# Tuning a nanobody against a Roadblock/LAMTOR2 domain

The target is a Roadblock/LAMTOR2 domain-containing protein from a Bacillota bacterium.

Target sequence: MDYKVMLDGTLKKVEGVLTVSFCGVDGLGIANSTYPVLPPNLEIGDAQVATFIVHKRDSLKQIGVEGFVEDITIAGRYVVLIRMVSDDYFVSMICSQLVNIKKARYHLFLLAEQLKREIT

Starting nanobody, numbered sequentially along its chain: DVQLVESGGGVVQPGGSLRLSCVASGYTVSNSESGWYRQAPGKEREKVAHISRSGRTTYADSAKGRFTISRDESKNTVYLQMNSLRPEDTAAYYCRAFVPSRAGAYWGQGTLVTVSS

In silico complex, binder last:
Amino acid sequence: MDYKVMLDGTLKKVEGVLTVSFCGVDGLGIANSTYPVLPPNLEIGDAQVATFIVHKRDSLKQIGVEGFVEDITIAGRYVVLIRMVSDDYFVSMICSQLVNIKKARYHLFLLAEQLKREIT
Amino acid sequence: DVQLVESGGGVVQPGGSLRLSCVASGYTVSNSESGWYRQAPGKEREKVAHISRSGRTTYADSAKGRFTISRDESKNTVYLQMNSLRPEDTAAYYCRAFVPSRAGAYWGQGTLVTVSS
């Protein structure tokens, strides 16, 4: 299986998606796809997203909320989407603020389900 | 180079037990997703058992309660303990690993299990 090809396909499905990443919660970037021209200073940030996931999941667990599945963060000019593949892996997108969030979320979900089937 | 080498297959009577071993090289089994698959003649390959990097296990309905996947880091080996074997368990059994550091999945060559009287 060529994970880069899968991520490239997902990037192409939704206008405004800048990056798609497949990564472990330990911060290990497994594969990624990026739009050919990224805004200056935008980085993929797999390790930073992984840290965010672990911290958020742990904090939610402390208040009795388990089963973290996805996150949608709107920050400045960007929308950052995260979807868990399993407890150990995630996929993420960094998108421009004009992205169709529902469409992006849907295609990230499809990618996550496909990867879950592939790695388990 | 990643290699997976299965062993422990053979011929066993119904109700018997076998333990399959999958010795891994080129990566550490605790840093991978590992699974056992089987393929009977004329059938599609199917998942039997899976152990995640963090140690969580899952099983196909046909294997649940009878089979146990485990691993031993000191021997870099993944096991499938098969109990209460039935004729329908007859298949070639394959070890598979997803190795995140290599961004790849790898298969062993298979070991044959025959359950018959």

All structures and binding effects here are computed, and would need experiments to confirm them.

## CDR3 and CDR2 around the target's Ile30 and Tyr89

Problem: The binder's Ser101, in the CDR3 loop, only grazes target Leu28. Does the Ser101→Gly candidate bind more tightly than the starting design, our baseline?

Solution: No, it is predicted to bind far less tightly, with no reliable placement on the target. So light a contact does not explain the loss, though serine may help shape the loop.

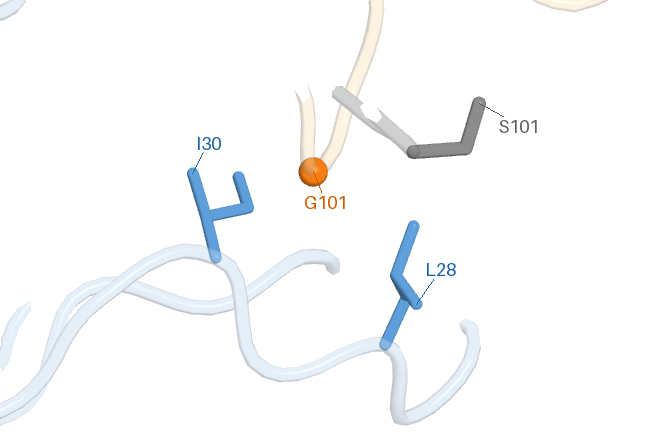
Ser101→Gly laid onto the baseline pose, with the old side chain in gray, the new residue in orange and target Leu28 and Ile30 in blue. Dashes in these pictures mark polar contacts in a single prediction; only those that persist from model to model count as bonds in the text.

Problem: In CDR3, Phe98 nestles among target Tyr3, Phe22, Ile30, Tyr89 and Ile119, while Ser101 brushes target Leu28. What's the verdict on Phe98→Val + Ser101→Trp?

Solution: Unfavourable, with much weaker predicted binding. No convincing complex emerges. Valine probably underfills the hydrophobic patch, but the bulky tryptophan could also be responsible.

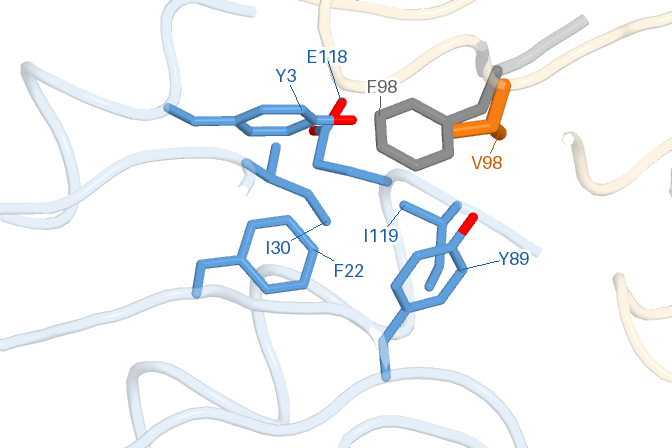
Phe98→Val among target Tyr3, Phe22, Ile30, Tyr89 and Ile119.

Problem: His50 in CDR2 rests against target Thr120, and Pro100 in CDR3 against target Ile30 and Tyr89. Does His50→Tyr + Pro100→Tyr strengthen binding?

Solution: No, predicted binding gets far weaker, and the binder's position becomes uncertain. Either larger ring may crowd the interface, and losing proline may loosen CDR3.

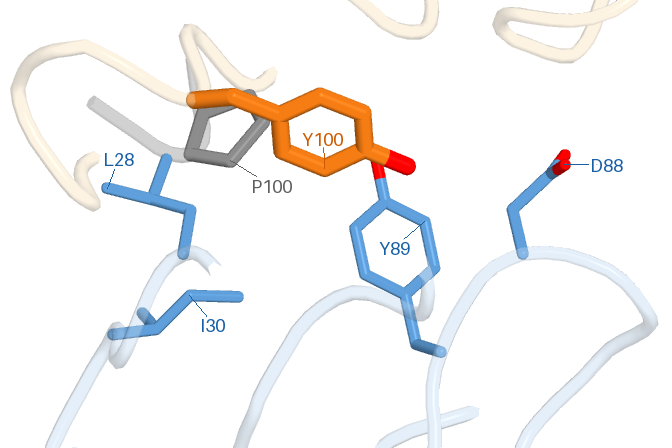
Pro100→Tyr laid onto the baseline pose, near target Leu28, Ile30 and Tyr89.

Problem: Arg53 in CDR2 forms a salt bridge with target Asp26, hydrogen-bonds to the target's Asp88 backbone and leans on its Tyr89. Binder Pro100 covers target Ile30 and Tyr89. Does Arg53→Tyr + Pro100→Val weaken the interaction?

Solution: Yes, it greatly weakens the modelled interaction, leaving no dependable pose. Giving up a charge pair and giving up proline's rigidity are both plausible causes.

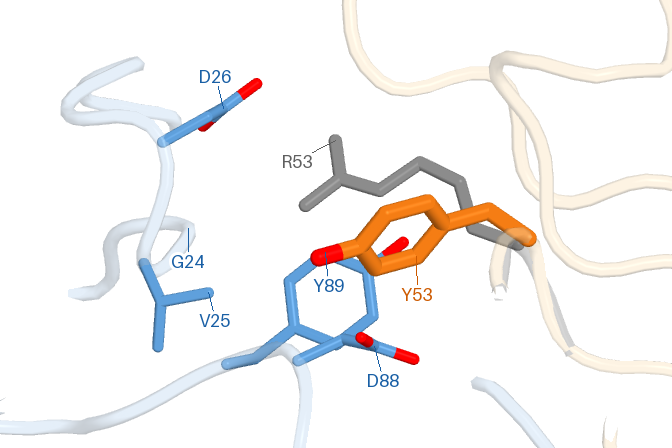
Arg53→Tyr laid onto the baseline pose, near target Asp26, Asp88 and Tyr89.

## CDR1 beside the target's Asp88

Problem: Glu33 in CDR1 lies against target Tyr89 and hydrogen-bonds to it, but sits near the like charge of target Asp88. What's Glu33→Asp likely to do to binding?

Solution: Likely enhance it, by prediction, and this candidate becomes the baseline. Asp33 keeps those interactions, including the nearby like charge, and also meets target Ile119. Binder His50 gains a hydrogen bond to that isoleucine's backbone and binder Arg53 settles against target Asp88, while binder Lys47 loses its packing with target Thr120. The shorter acid may let the surfaces fit more closely.

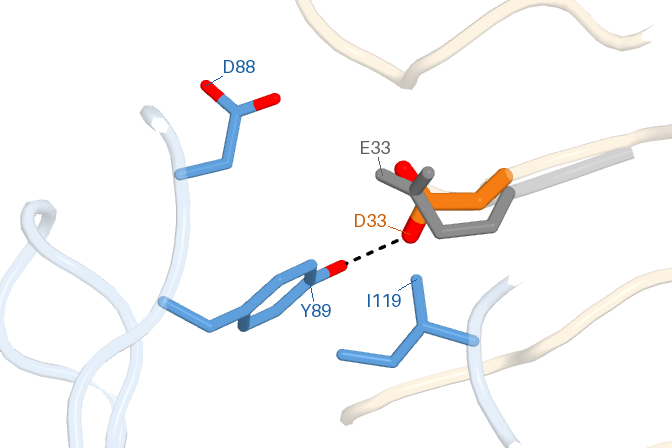
Glu33→Asp beside target Asp88, Tyr89 and Ile119.

## The target's surface from Tyr3 to Tyr89

Problem: The binder's Phe98 ring contacts target Tyr3, Phe22, Ile30, Tyr89 and Ile119. Does the Phe98→Leu candidate bind more tightly than the baseline does?

Solution: No, far less tightly in the prediction, and without a trustworthy pose. Leucine is hydrophobic too, so this patch seems to need the reach or flat face of the ring.

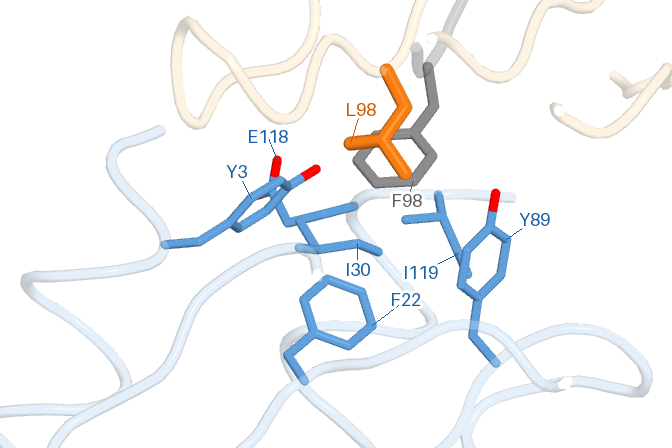
Phe98→Leu among target Tyr3, Phe22, Ile30, Tyr89 and Ile119.

Problem: Further along CDR3, Ala103 skims target Tyr3 and Ile30, and Ala105 just reaches the same tyrosine. What's the verdict on Ala103→Gly + Ala105→Pro?

Solution: Unfavourable, with much weaker computed binding. Gly103 grazes only target Tyr3, and Pro105 target Glu118. Binder Arg96 gains hydrogen bonds to the target backbone at Arg117 and Ile119. However, binder His50 and Arg53 lose theirs at target Ile119 and Asp88, and Arg53 stops packing against that aspartate. Altered CDR3 geometry may be disturbing CDR2's fit.

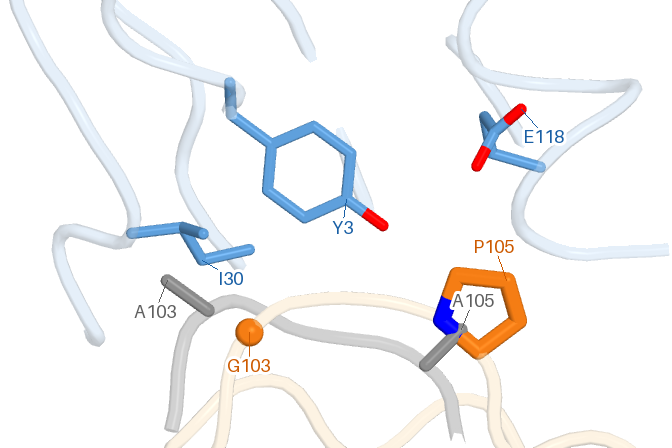
Ala103→Gly + Ala105→Pro near target Tyr3, Ile30 and Glu118.

Problem: Binder Phe98 occupies the hydrophobic patch, and Gly104 in the same loop lightly touches target Tyr3. Does Phe98→Tyr + Gly104→His strengthen binding?

Solution: No, modelled binding gets much weaker, and the binder finds no clear seat. Burying a hydroxyl may be costly, or histidine may not fit where glycine does.

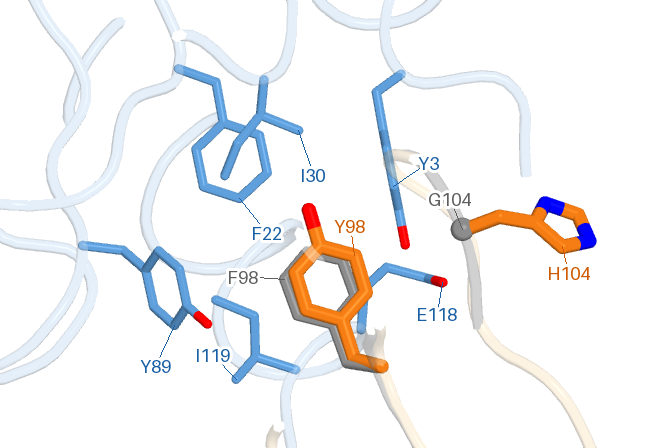
Phe98→Tyr + Gly104→His laid onto the baseline pose, near target Tyr3, Phe22, Ile30 and Tyr89.

Problem: Binder Phe98 has aromatic neighbours in target Tyr3, Phe22 and Tyr89. Does Phe98→Trp weaken the interaction?

Solution: Yes, the predicted interaction weakens sharply, with no credible bound arrangement. Being aromatic is apparently not enough, and tryptophan is probably too large for the space.

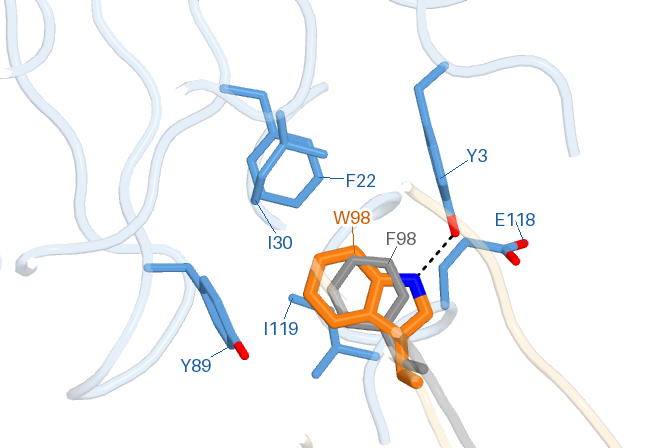
Phe98→Trp among target Tyr3, Phe22, Ile30, Tyr89 and Ile119.

Problem: Binder Arg53 engages target Asp26, Asp88 and Tyr89, while binder Phe98 fills the adjoining patch. What's Arg53→Tyr + Phe98→Val likely to do to binding?

Solution: Likely diminish it greatly, according to a prediction that cannot settle on a pose. A lost positive charge and a smaller hydrophobic side chain could each contribute.

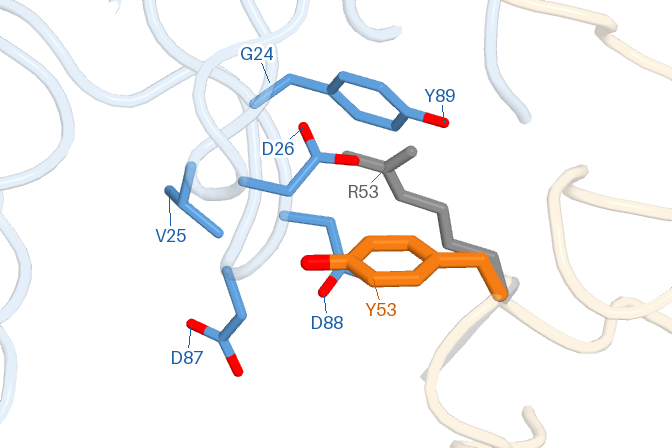
Arg53→Tyr laid onto the baseline pose, beside target Asp26, Asp87, Asp88 and Tyr89.

## CDR3 along the target's Tyr3, Leu28 and Glu118

Problem: The binder's Gly104 and Ala105 both make glancing contact with target Tyr3. Does the Gly104→Ala + Ala105→Ile candidate bind more tightly than the baseline?

Solution: Yes, it is predicted to bind more tightly, and both changes carry forward. Each residue still grazes target Tyr3, and Ile105 also brushes target Glu118. Meanwhile, binder Asp33 loses its packing with target Ile119, and binder Arg96 loses a salt bridge to target Glu118. These contacts do not explain the gain; a slightly stiffer loop might.

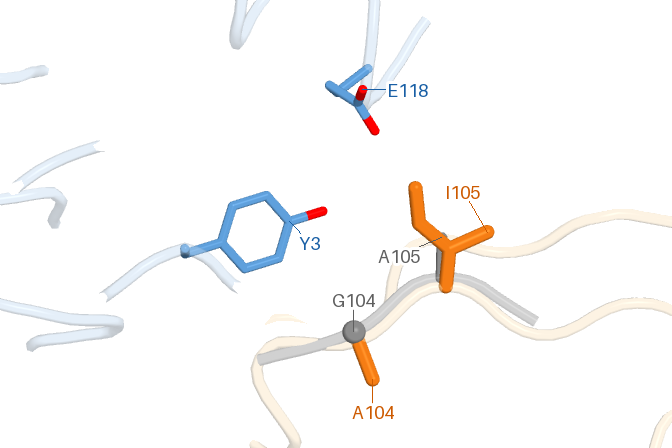
Gly104→Ala + Ala105→Ile beside target Tyr3 and Glu118.

Problem: In CDR3, Arg96 hydrogen-bonds to the backbone of target Glu118, and Pro100 lies against target Leu28, Ile30 and Tyr89. What's the verdict on Arg96→Glu + Pro100→Asn?

Solution: Unfavourable, with far weaker expected binding and no well-defined complex. Glutamate cannot donate that hydrogen bond, and asparagine brings a polar group to a greasy surface, so either could be at fault.

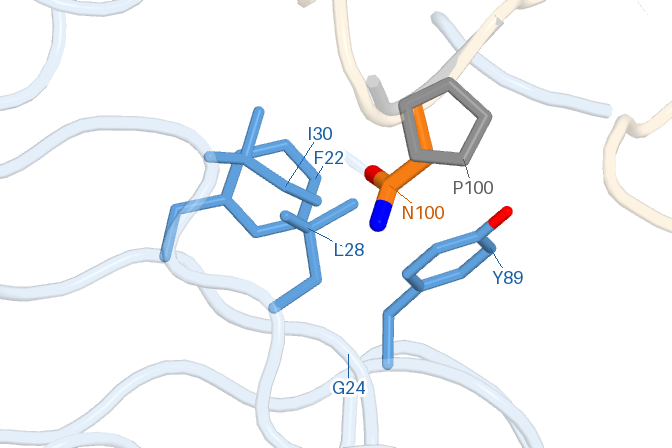
Pro100→Asn laid onto the baseline pose, near target Leu28, Ile30 and Tyr89.

Problem: Binder Phe98 sits in the hydrophobic patch, with binder Ser101 just reaching target Leu28. Does Phe98→Trp + Ser101→Tyr strengthen binding?

Solution: No, computed binding gets far weaker, and the placement is unreliable. Trp98 has that effect alone, and adding tyrosine does not rescue it.

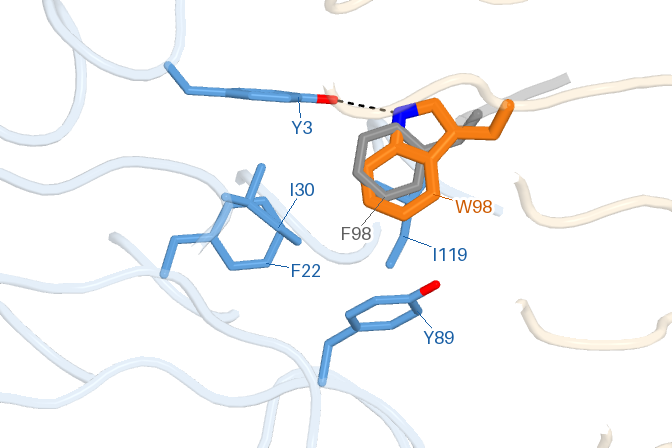
Phe98→Trp surrounded by target Tyr3, Phe22, Ile30, Tyr89 and Ile119.

## The target's acidic loops and neighbouring hydrophobic surface

Problem: Binder His50 hydrogen-bonds to the target's Ile119 backbone and rests on its Thr120. Binder Arg53 pairs with target Asp26 and contacts target Asp88 and Tyr89. Does His50→Trp + Arg53→Val weaken the interaction?

Solution: Yes, it weakens the predicted interaction. Trp50 lies against target Ile119 and Thr120, and Val53 against target Asp88, but the salt bridge and backbone hydrogen bonds from these positions vanish. Packing seems a poor substitute for those polar links.

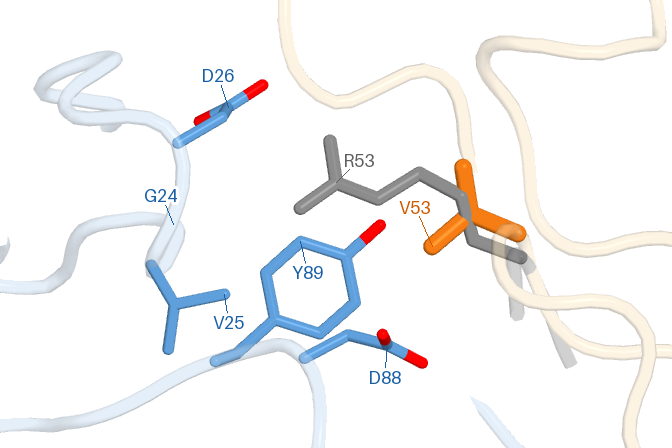
Arg53→Val near target Asp26, Asp88 and Tyr89.

Problem: In CDR3, Ala103 skims target Tyr3 and Ile30, and Ala104 brushes that tyrosine too. What's Ala103→Pro + Ala104→Leu likely to do to binding?

Solution: Likely diminish it, as modelled. Pro103 presses more closely on target Tyr3 and Ile30, but Leu104 makes no lasting contact, and binder Phe98 loses target Ile30. The new packing may come at the ring's expense.

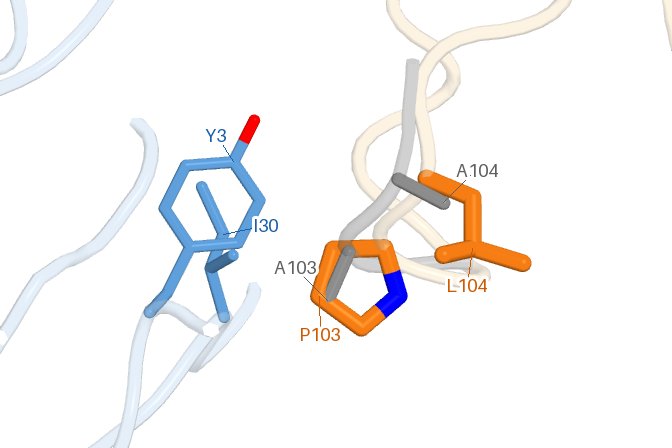
Ala103→Pro + Ala104→Leu beside target Tyr3 and Ile30.

Problem: Arg56 in CDR2 forms a salt bridge with target Asp87. Does the Arg56→Thr candidate bind more tightly than the baseline?

Solution: No, it is predicted to bind about as tightly, so Arg56 stays. Threonine makes no persistent contact, which suggests the bridge adds little, as is common when water competes for the charges.

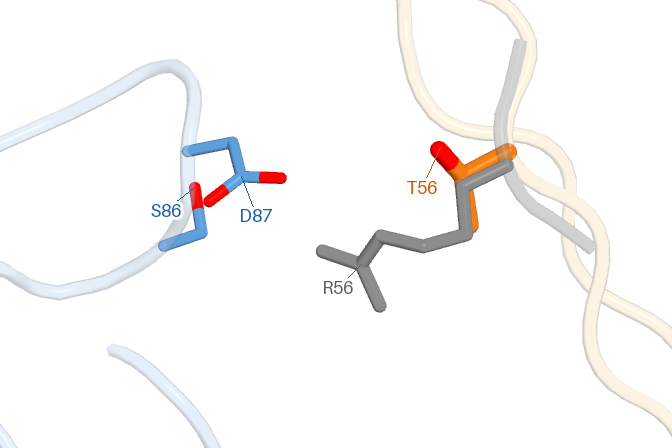
Arg56→Thr near target Ser86 and Asp87.

Problem: Ser52 in CDR2 grazes target Asp88, while binder Phe98 spans the hydrophobic patch. What's the verdict on Ser52→Tyr + Phe98→Leu?

Solution: Unfavourable, with much weaker predicted binding and a shifted pose. Tyr52 meets target Asp26 and Asp88 and hydrogen-bonds to the latter, but Leu98 misses target Tyr3 and Ile119. Binder Lys47 and His50 pick up contacts with target Asp88, while binder Tyr37 and His50 lose theirs with target Thr120. The new contacts apparently cannot offset Leu98, which is damaging even alone.

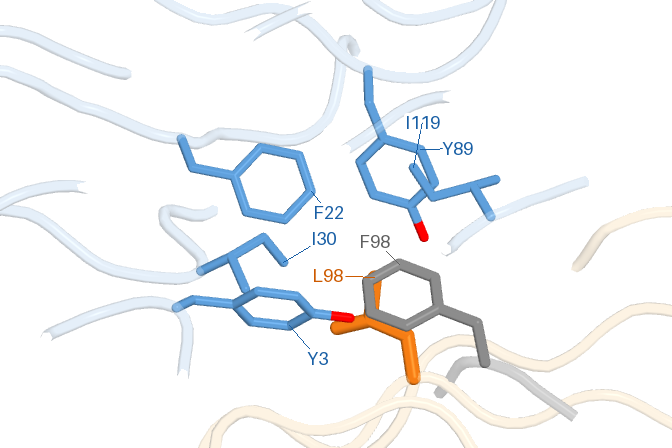
Phe98→Leu surrounded by target Tyr3, Phe22, Ile30, Tyr89 and Ile119.

Problem: Binder Arg53 bridges to the target's Asp26, hydrogen-bonds to its Asp88 backbone and leans on its Asp88 and Tyr89. Thr57, also in CDR2, has no regular target contact. Does Arg53→Lys + Thr57→Leu strengthen binding?

Solution: Yes, it strengthens predicted binding, and both changes are kept. Lys53 retains the salt bridge to target Asp26 and the packing with target Asp88 but drops the rest, while Leu57 stays out of steady contact. Keeping the positive charge may make the swap tolerable, but the contacts do not explain the gain, and neither change can be credited alone.

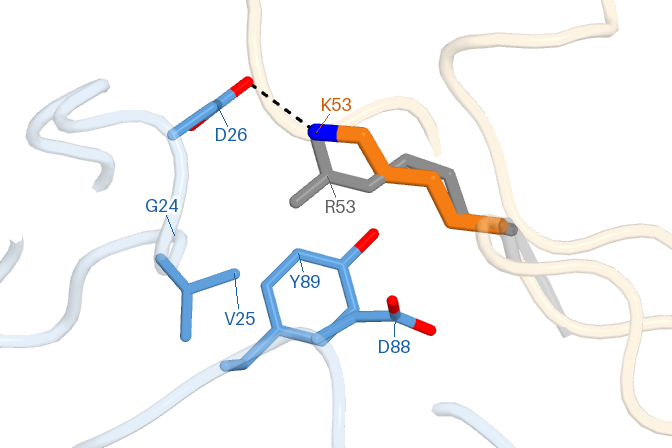
Arg53→Lys near target Asp26, Asp88 and Tyr89.

## What this target wants from a binder

The best design carries Glu33→Asp + Arg53→Lys + Thr57→Leu + Gly104→Ala + Ala105→Ile. It is predicted to bind far better than the start, with a confidently modelled interface.

Final sequence: DVQLVESGGGVVQPGGSLRLSCVASGYTVSNSDSGWYRQAPGKEREKVAHISKSGRLTYADSAKGRFTISRDESKNTVYLQMNSLRPEDTAAYYCRAFVPSRAAIYWGQGTLVTVSS

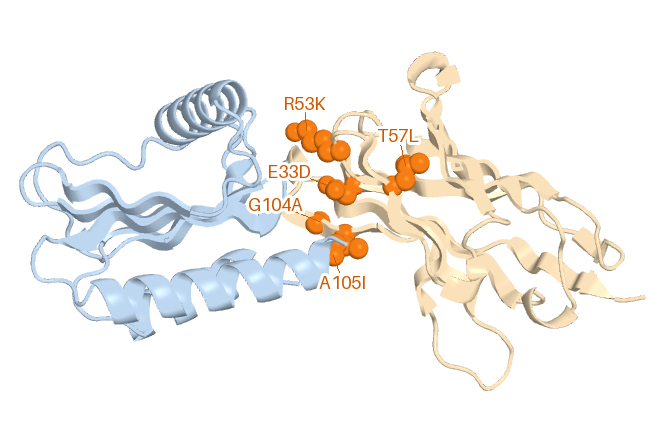
The whole final complex, with the target in pale blue, the binder in pale orange and side chains that differ from the start as orange spheres.

The predictions favour phenylalanine at binder position 98, set among target Tyr3, Phe22, Ile30, Tyr89 and Ile119. Beside it, binder Pro100 covers target Leu28, Ile30 and Tyr89. Every candidate replacing that proline fares badly, though each also carries another change.

Around this core, they favour a short acid at binder position 33 to hydrogen-bond with target Tyr89, and a positive charge at 53 facing target Asp26. Binder Ser54 hydrogen-bonds to target Asp88, while binder Tyr37, Lys47, His50 and Arg96 offer hydrogen-bond donors to the target backbone from Glu118 to Thr120. The salt bridge from binder Arg56 appears dispensable. At the edge of CDR3, Ala104 and Ile105 are favoured as a pair.

The predictions argue against resizing the binder's Phe98, putting glycine at 101, trading CDR2's polar links at 50 and 53 for hydrophobic packing, and the paired changes that put proline at 103 or 105. Extra contacts alone are a poor guide, since the favoured changes are modest ones that leave the core in place.